Researcher: The site on this Pseudoalteromonas diguanylate cyclase mixes hydrophobic helix surface with charged side chains and a polar loop. How does a minibinder cover the greasy parts while satisfying the polar groups beside them?

The target sequence is MNRHGFHQSVNKLDDKSGFLLIADINNFKSINDRFGHNIGDKVLHRVAQTLKEQVRGSDIVARYVGEKFVIFFPSQDSDQLKLISHRLICSVSALDFSDLNENLTQVTISVGLDKGSVEANHFELLYEKADTLLYKAKSSGKNQFIMGHLERVTV

The starting binder, 83 residues long, is QEEEELTDSERRLVRVAAGNYAMFLRELRRARRALRRARRRGASKSTERRARRRLRRRAEMLRSFREFVVRLLRESRRYRRRQ

Modeller: It lays two helices against the site, with mostly hydrophobic side chains around the target's L83 and arginines toward the loop around its D96. All structures here are computed, so every effect on binding is a prediction.

Researcher: How does the binder mutation Y79→A change binding?

Modeller: It boosts predicted binding. The tyrosine, on the second helix, rests against target V153, whereas alanine has no lasting contact. Binder N20 also gains packing against target R87. Removing the ring may let the binder settle differently, though that is an inference. This becomes the template, the best design so far, on which the next round builds.

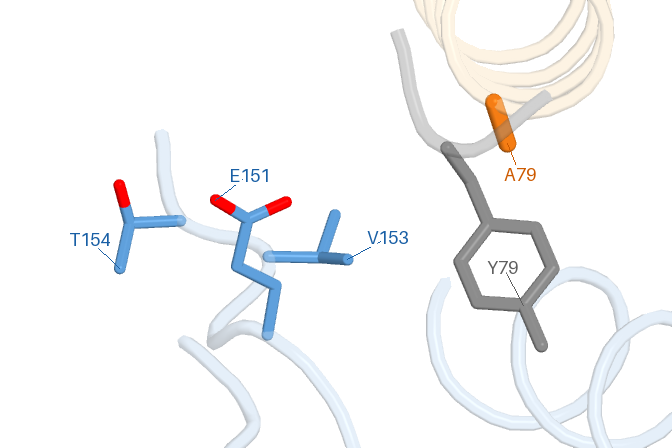
Y79→A near target E151, V153 and T154, with the old side chain gray, the new one orange and target residues blue. Here and below, any dashes link polar atoms that lie close in one sampled model; some don't hold up in repeat predictions, and the text doesn't count them.

Researcher: Is R58→W better, worse or the same as the template?

Modeller: Worse, by prediction. This second-helix arginine hydrogen-bonds to the backbone of target A94, while tryptophan only leans on that residue. Binder F24 picks up target C90, but the added packing apparently doesn't repay the lost polar contact.

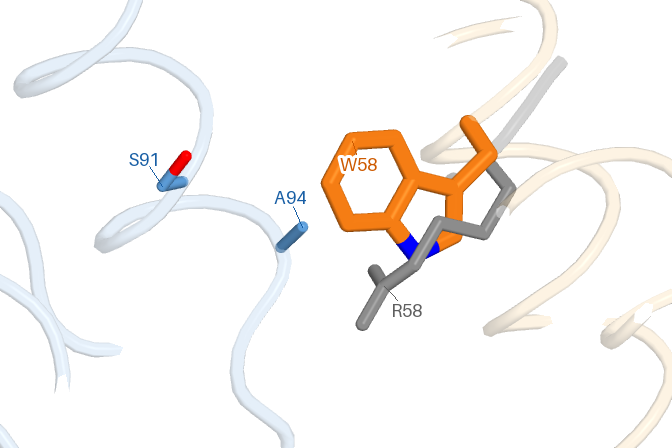
R58→W beside target S91 and A94.

Researcher: If M23→L + R58→W were the only difference, would binding stay the same?

Modeller: No, it is expected to decrease. On the first helix, leucine lies against target R87 just as methionine does. W58 covers target S91 and A94, and binder F24 again reaches C90, but the backbone hydrogen bond is still missing. Leucine offers no evident rescue.

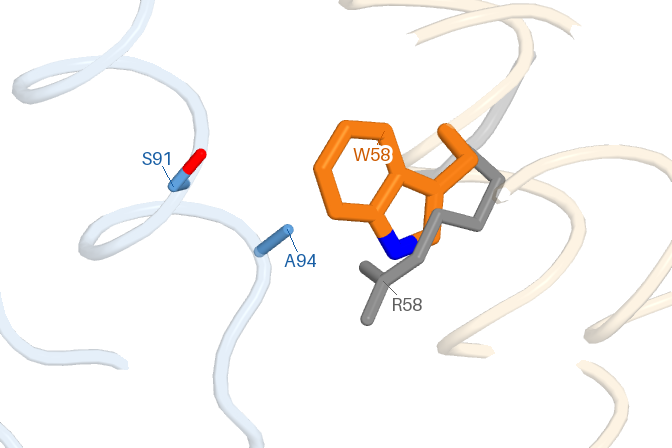
R58→W, from the paired mutation, with target S91 and A94.

Researcher: Good or bad for binding: L72→E?

Modeller: Bad, in the model. The second-helix leucine packs against target K82 and L83. Glutamate keeps touching K82 and forms a salt bridge with it, but lets go of L83. An exposed ion pair competes with water, so it may be worth less than the hydrophobic cover it replaces.

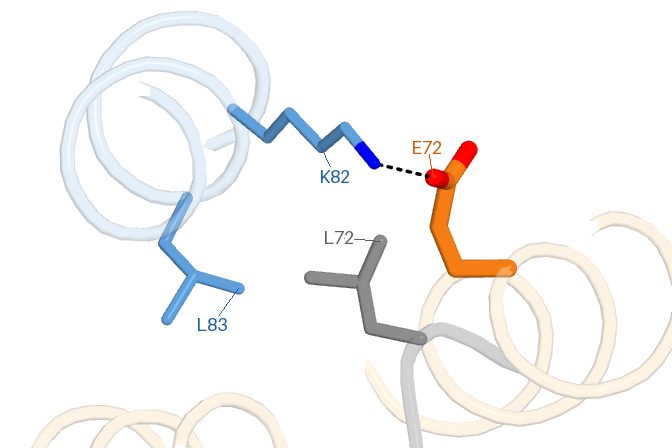
L72→E next to target K82 and L83.

Researcher: What does V16→N + S76→K do to binding?

Modeller: It improves predicted binding, and both mutations enter the template. On the first helix, valine's packing on target L83 gives way to an asparagine that just grazes D77, Q80 and L83. On the second, lysine packs and forms a salt bridge with target D79, where serine has no steady partner. Binder M61 also gains target S91. The new charge pair is a plausible cause, but neither mutation is tested alone.

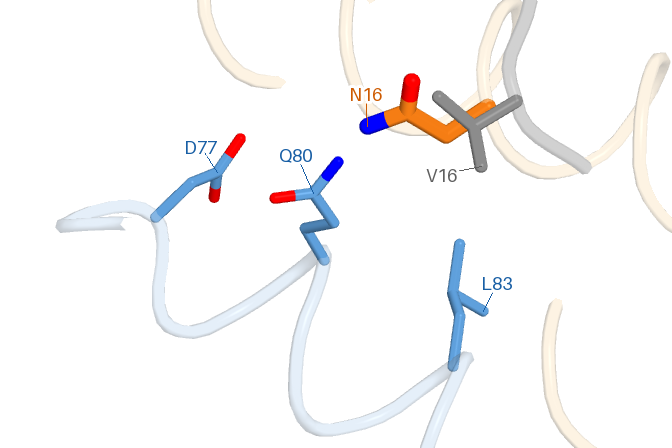
V16→N near target D77, Q80 and L83.

Researcher: How does R57→G compare with that template?

Modeller: It is predicted to be far worse. This second-helix arginine packs against target A94 and Q106 and hydrogen-bonds to the backbone of L95 and T105. Glycine hardly reaches A94, and binder R53 loses its packing on target T105 too. That probably releases the loop, and glycine also tends to destabilize helices.

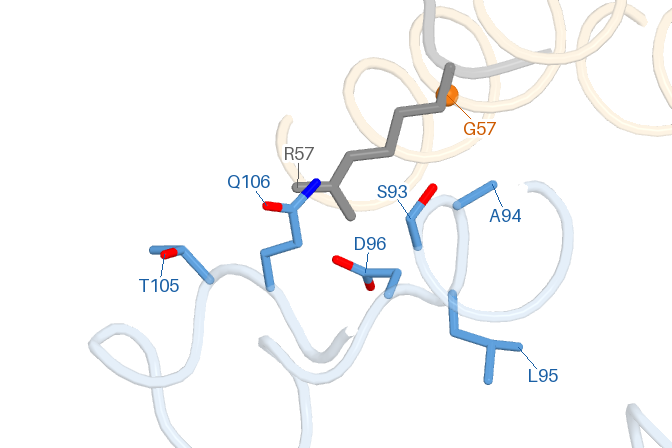
R57→G facing target A94, L95, T105 and Q106.

Researcher: Would binding hold steady with A17→E + L72→I?

Modeller: No, it is predicted to fall sharply. In the template, first-helix A17 brushes target L83 and binder L72 rests on target K82. The variant has no reliable placement, so its contacts can't be read. A charge near L83 or a beta-branched side chain at 72 could be responsible.

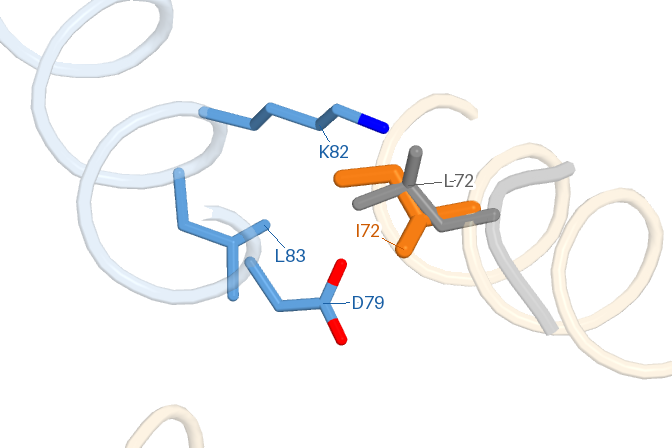
L72→I with target D79, K82 and L83.

Researcher: Is R50→H + F65→Y good or bad?

Modeller: Very bad, as modelled. Both sit on the second helix. R50 has a salt bridge with target D99, which the shorter, mostly neutral histidine trades for a hydrogen bond and packing at S98. Tyrosine keeps phenylalanine's contacts with target L83 and H86. Binder R54 gains target D96, but R53 loses packing on D96 and T105, and M61 loses S91. A looser hold on the loop may matter, though the added hydroxyl could also cost something.

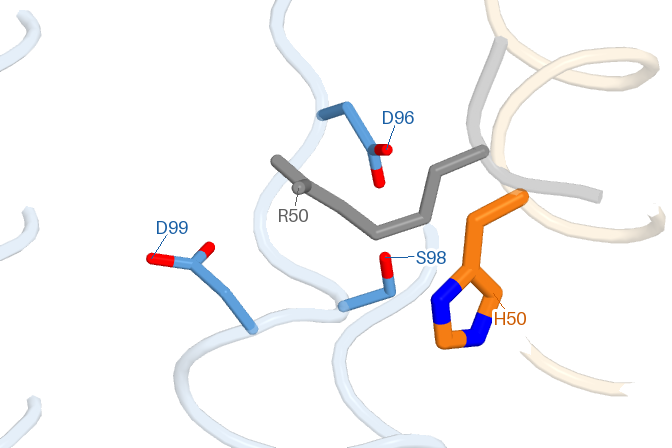
R50→H beside target D96, S98 and D99.

Researcher: Briefly, what is the effect of R53→H + M61→F?

Modeller: It severely erodes predicted binding. In the template's second helix, R53 forms a salt bridge with target D96, hydrogen-bonds to S98 and packs on T105, while M61 fits against target C90, S91 and A94. The model can't place the variant with confidence. Histidine may lack the reach and charge, or a rigid ring may not fit where flexible methionine does.

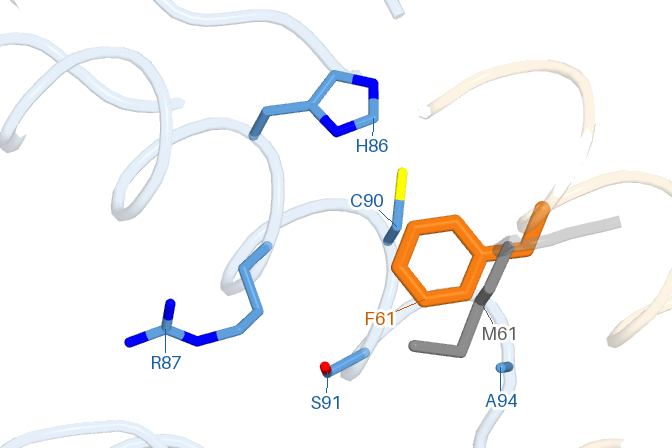
M61→F among target H86, R87, C90, S91 and A94.

Researcher: Does R57→F come out better, worse or the same?

Modeller: Far worse in the prediction, with no trustworthy bound arrangement. Phenylalanine offers bulk but cannot donate arginine's hydrogen bonds to the target's L95 and T105 backbone, which suggests that filling the space is not enough.

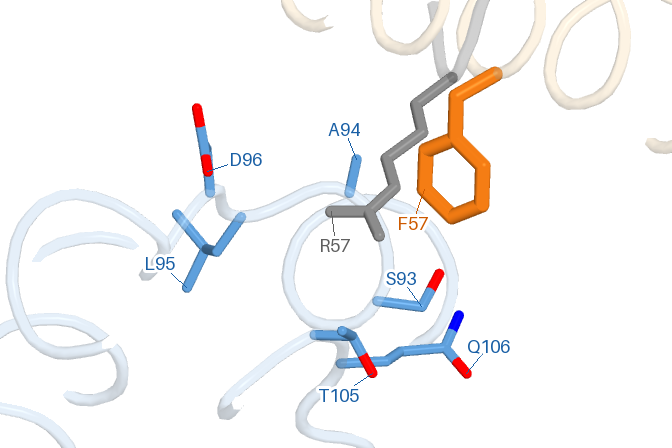
R57→F near target A94, L95, T105 and Q106.

Researcher: With F24→M + L55→Y as the only change, is binding unchanged?

Modeller: No, computed binding increases, and the pair joins the template. First-helix methionine packs on target R87 as phenylalanine does, and neither residue at second-helix position 55 holds a target contact. Binder R50 gains packing on target S98 and R58 on A94, while M61 loses A94. These small shifts don't clearly explain the gain or say which mutation supplies it.

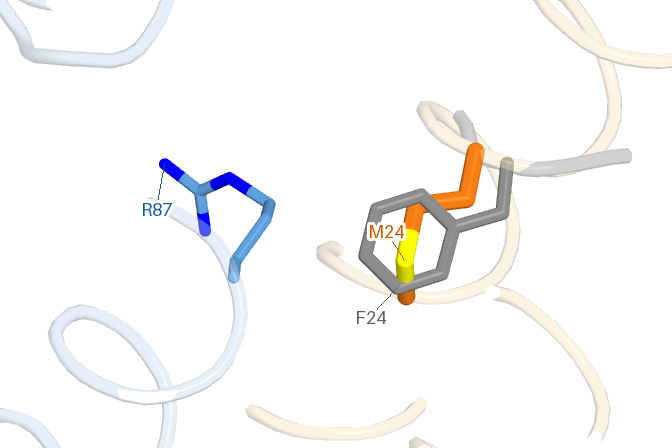
F24→M against target R87.

Researcher: On this template, is R57→F good or bad?

Modeller: Very bad for predicted binding. Here the ring sits on target A94, but the Q106 contact and both backbone hydrogen bonds are gone. Neighbouring binder R58 also comes off A94.

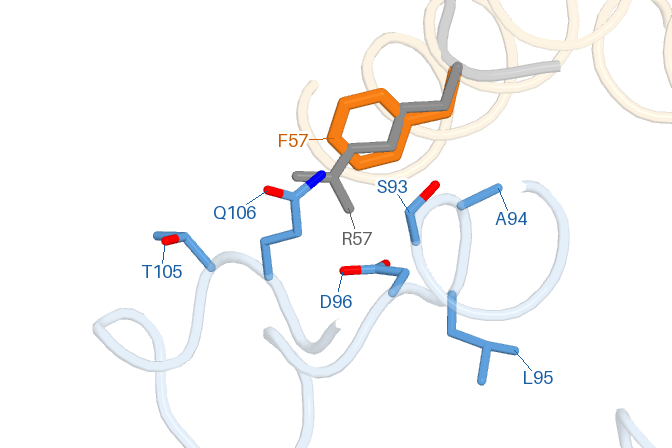
R57→F on the updated template, with target A94, L95, T105 and Q106.

Researcher: And how does R57→S change binding?

Modeller: It weakens modelled binding, though less drastically. Serine also keeps only target A94, and binder R58 again loses that contact. Its hydroxyl can donate a hydrogen bond, but presumably the side chain is too short to reach the target's loop backbone.

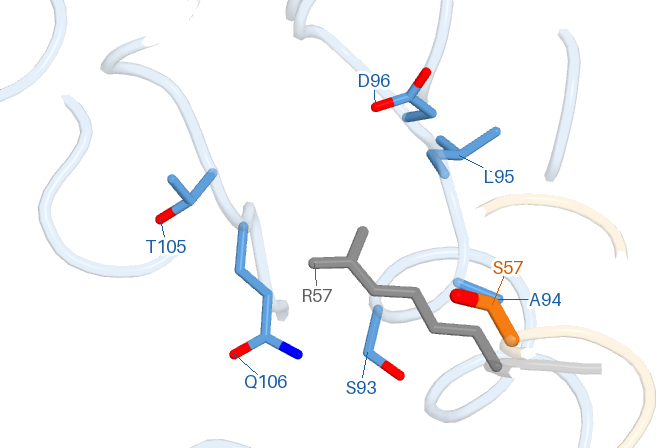
R57→S facing target A94, L95, T105 and Q106.

Researcher: Where does R57→F + L72→E stand against the template?

Modeller: Far below it, by prediction. F57 again retains just target A94. E72 swaps leucine's packing for a salt bridge with target K82, but also lies close to the like charge of target D79. New contacts from binder M23 to target Q54 and binder R54 to target D96 don't compensate.

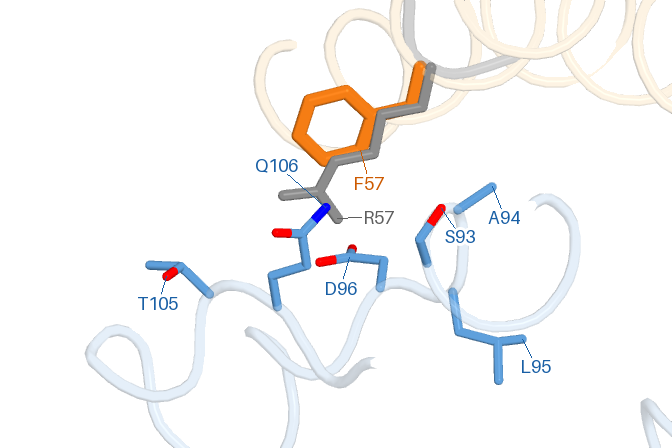
R57→F, from the paired mutation, near target A94, L95, T105 and Q106.

Researcher: If only A17→G + R58→W differed, would binding remain the same?

Modeller: Yes, it is expected to stay about level. Glycine, like alanine, only skims target L83. In this template R58 simply packs on target A94, and tryptophan keeps that and adds S91. Binder N20 gains a hydrogen bond to target Q80 and packing on L83, and M24 reaches C90, while M61 loses S91. Tryptophan may cost less with no hydrogen bond to displace, or glycine may offset it. The template stays.

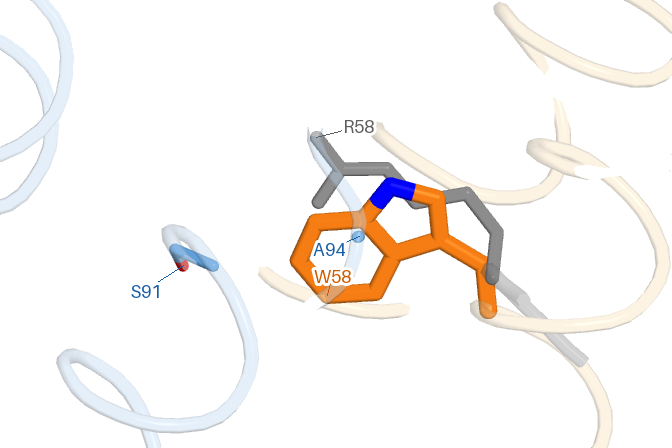
R58→W on the updated template, beside target S91 and A94.

Researcher: Good or bad: R78→A?

Modeller: Neither, as far as the prediction goes. This second-helix position has no persistent target contact with either side chain, so the template is kept.

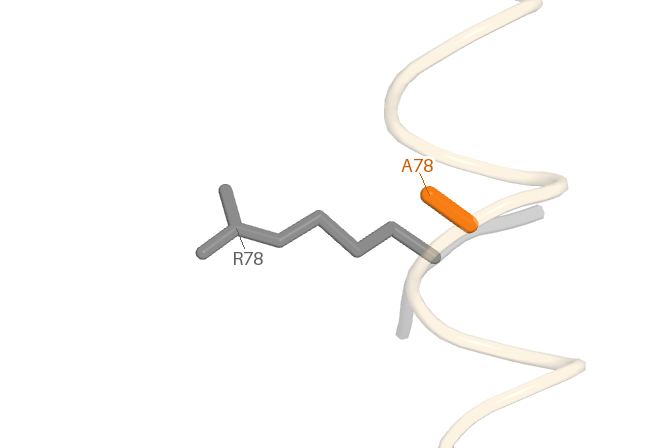
R78→A, with no target residue close enough to draw.

Researcher: What does E3→W do?

Modeller: It leaves predicted binding roughly as is, and isn't adopted. The position lies in a loop near the binder's N-terminus, where neither glutamate nor the large ring engages the target.

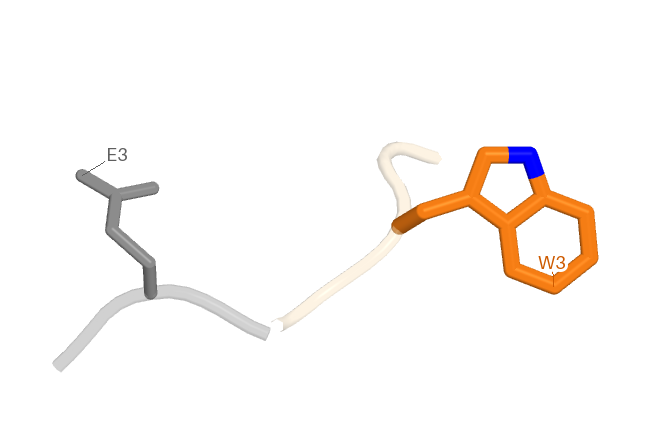
E3→W, with the old binder laid onto the new pose and no target residue close enough to draw.

Researcher: Is R71→Q + E75→K better, worse or the same?

Modeller: About the same in the model, so the template stands. Neither second-helix position holds on to the target before or after, which probably explains why altering their charges matters little.

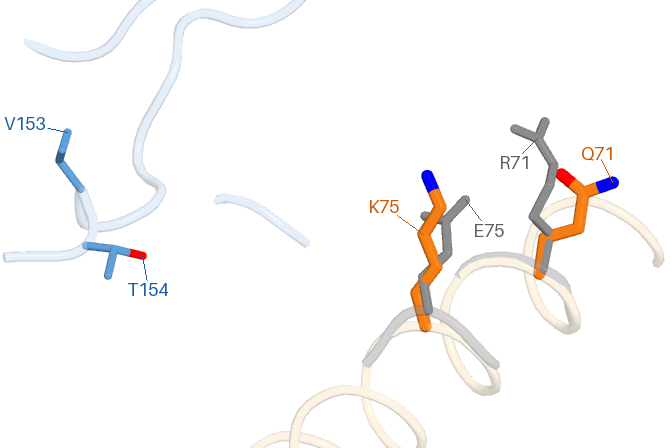
R71→Q + E75→K, shown with target V153 and T154.

Researcher: Which design is best overall, and what does this target want?

Modeller: The best carries Y79→A + V16→N + S76→K + F24→M + L55→Y. It is predicted to bind far better than the start, with a confidently modelled interface.

Its sequence is QEEEELTDSERRLVRNAAGNYAMMLRELRRARRALRRARRRGASKSTERRARRRYRRRAEMLRSFREFVVRLLREKRRARRRQ

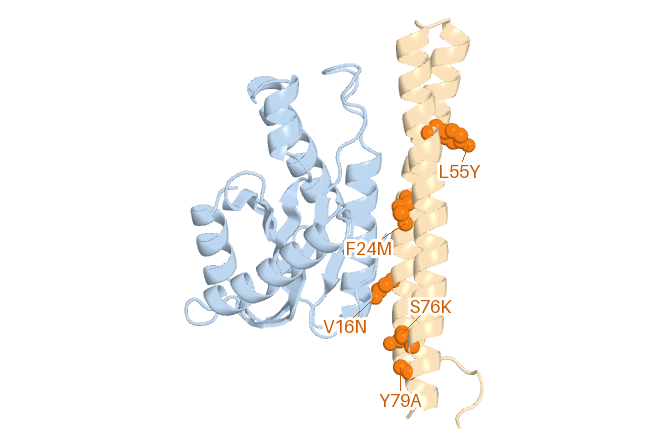
The final complex, with the target pale blue, the binder pale orange and side chains that differ from the start as orange spheres.

Modeller: Above all, the predictions favor arginine at binder position 57, long enough to hydrogen-bond to the target's L95 and T105 backbone. Glycine, serine and phenylalanine all fall short there. They also favor keeping R53 paired with target D96, R50 along the same loop and M61 on target C90 and S91, though those are only changed in pairs.

On the target's helical face, the favored design gathers hydrophobic L13, F65, F68 and L72 around target L83, and sets N20, M23 and M24 against target R87. Binder S64 and E27 hydrogen-bond to target H86 and Q54, and K76 pairs with target D79. Several of these are never varied, so their support is structural only.

The predictions favor alanine over tyrosine at binder 79, and show little preference among the residues tried at 3, 71, 75 and 78. They argue against glutamate at 72, even with its salt bridge, and against trading an arginine's hydrogen bonds to the target backbone for aromatic bulk.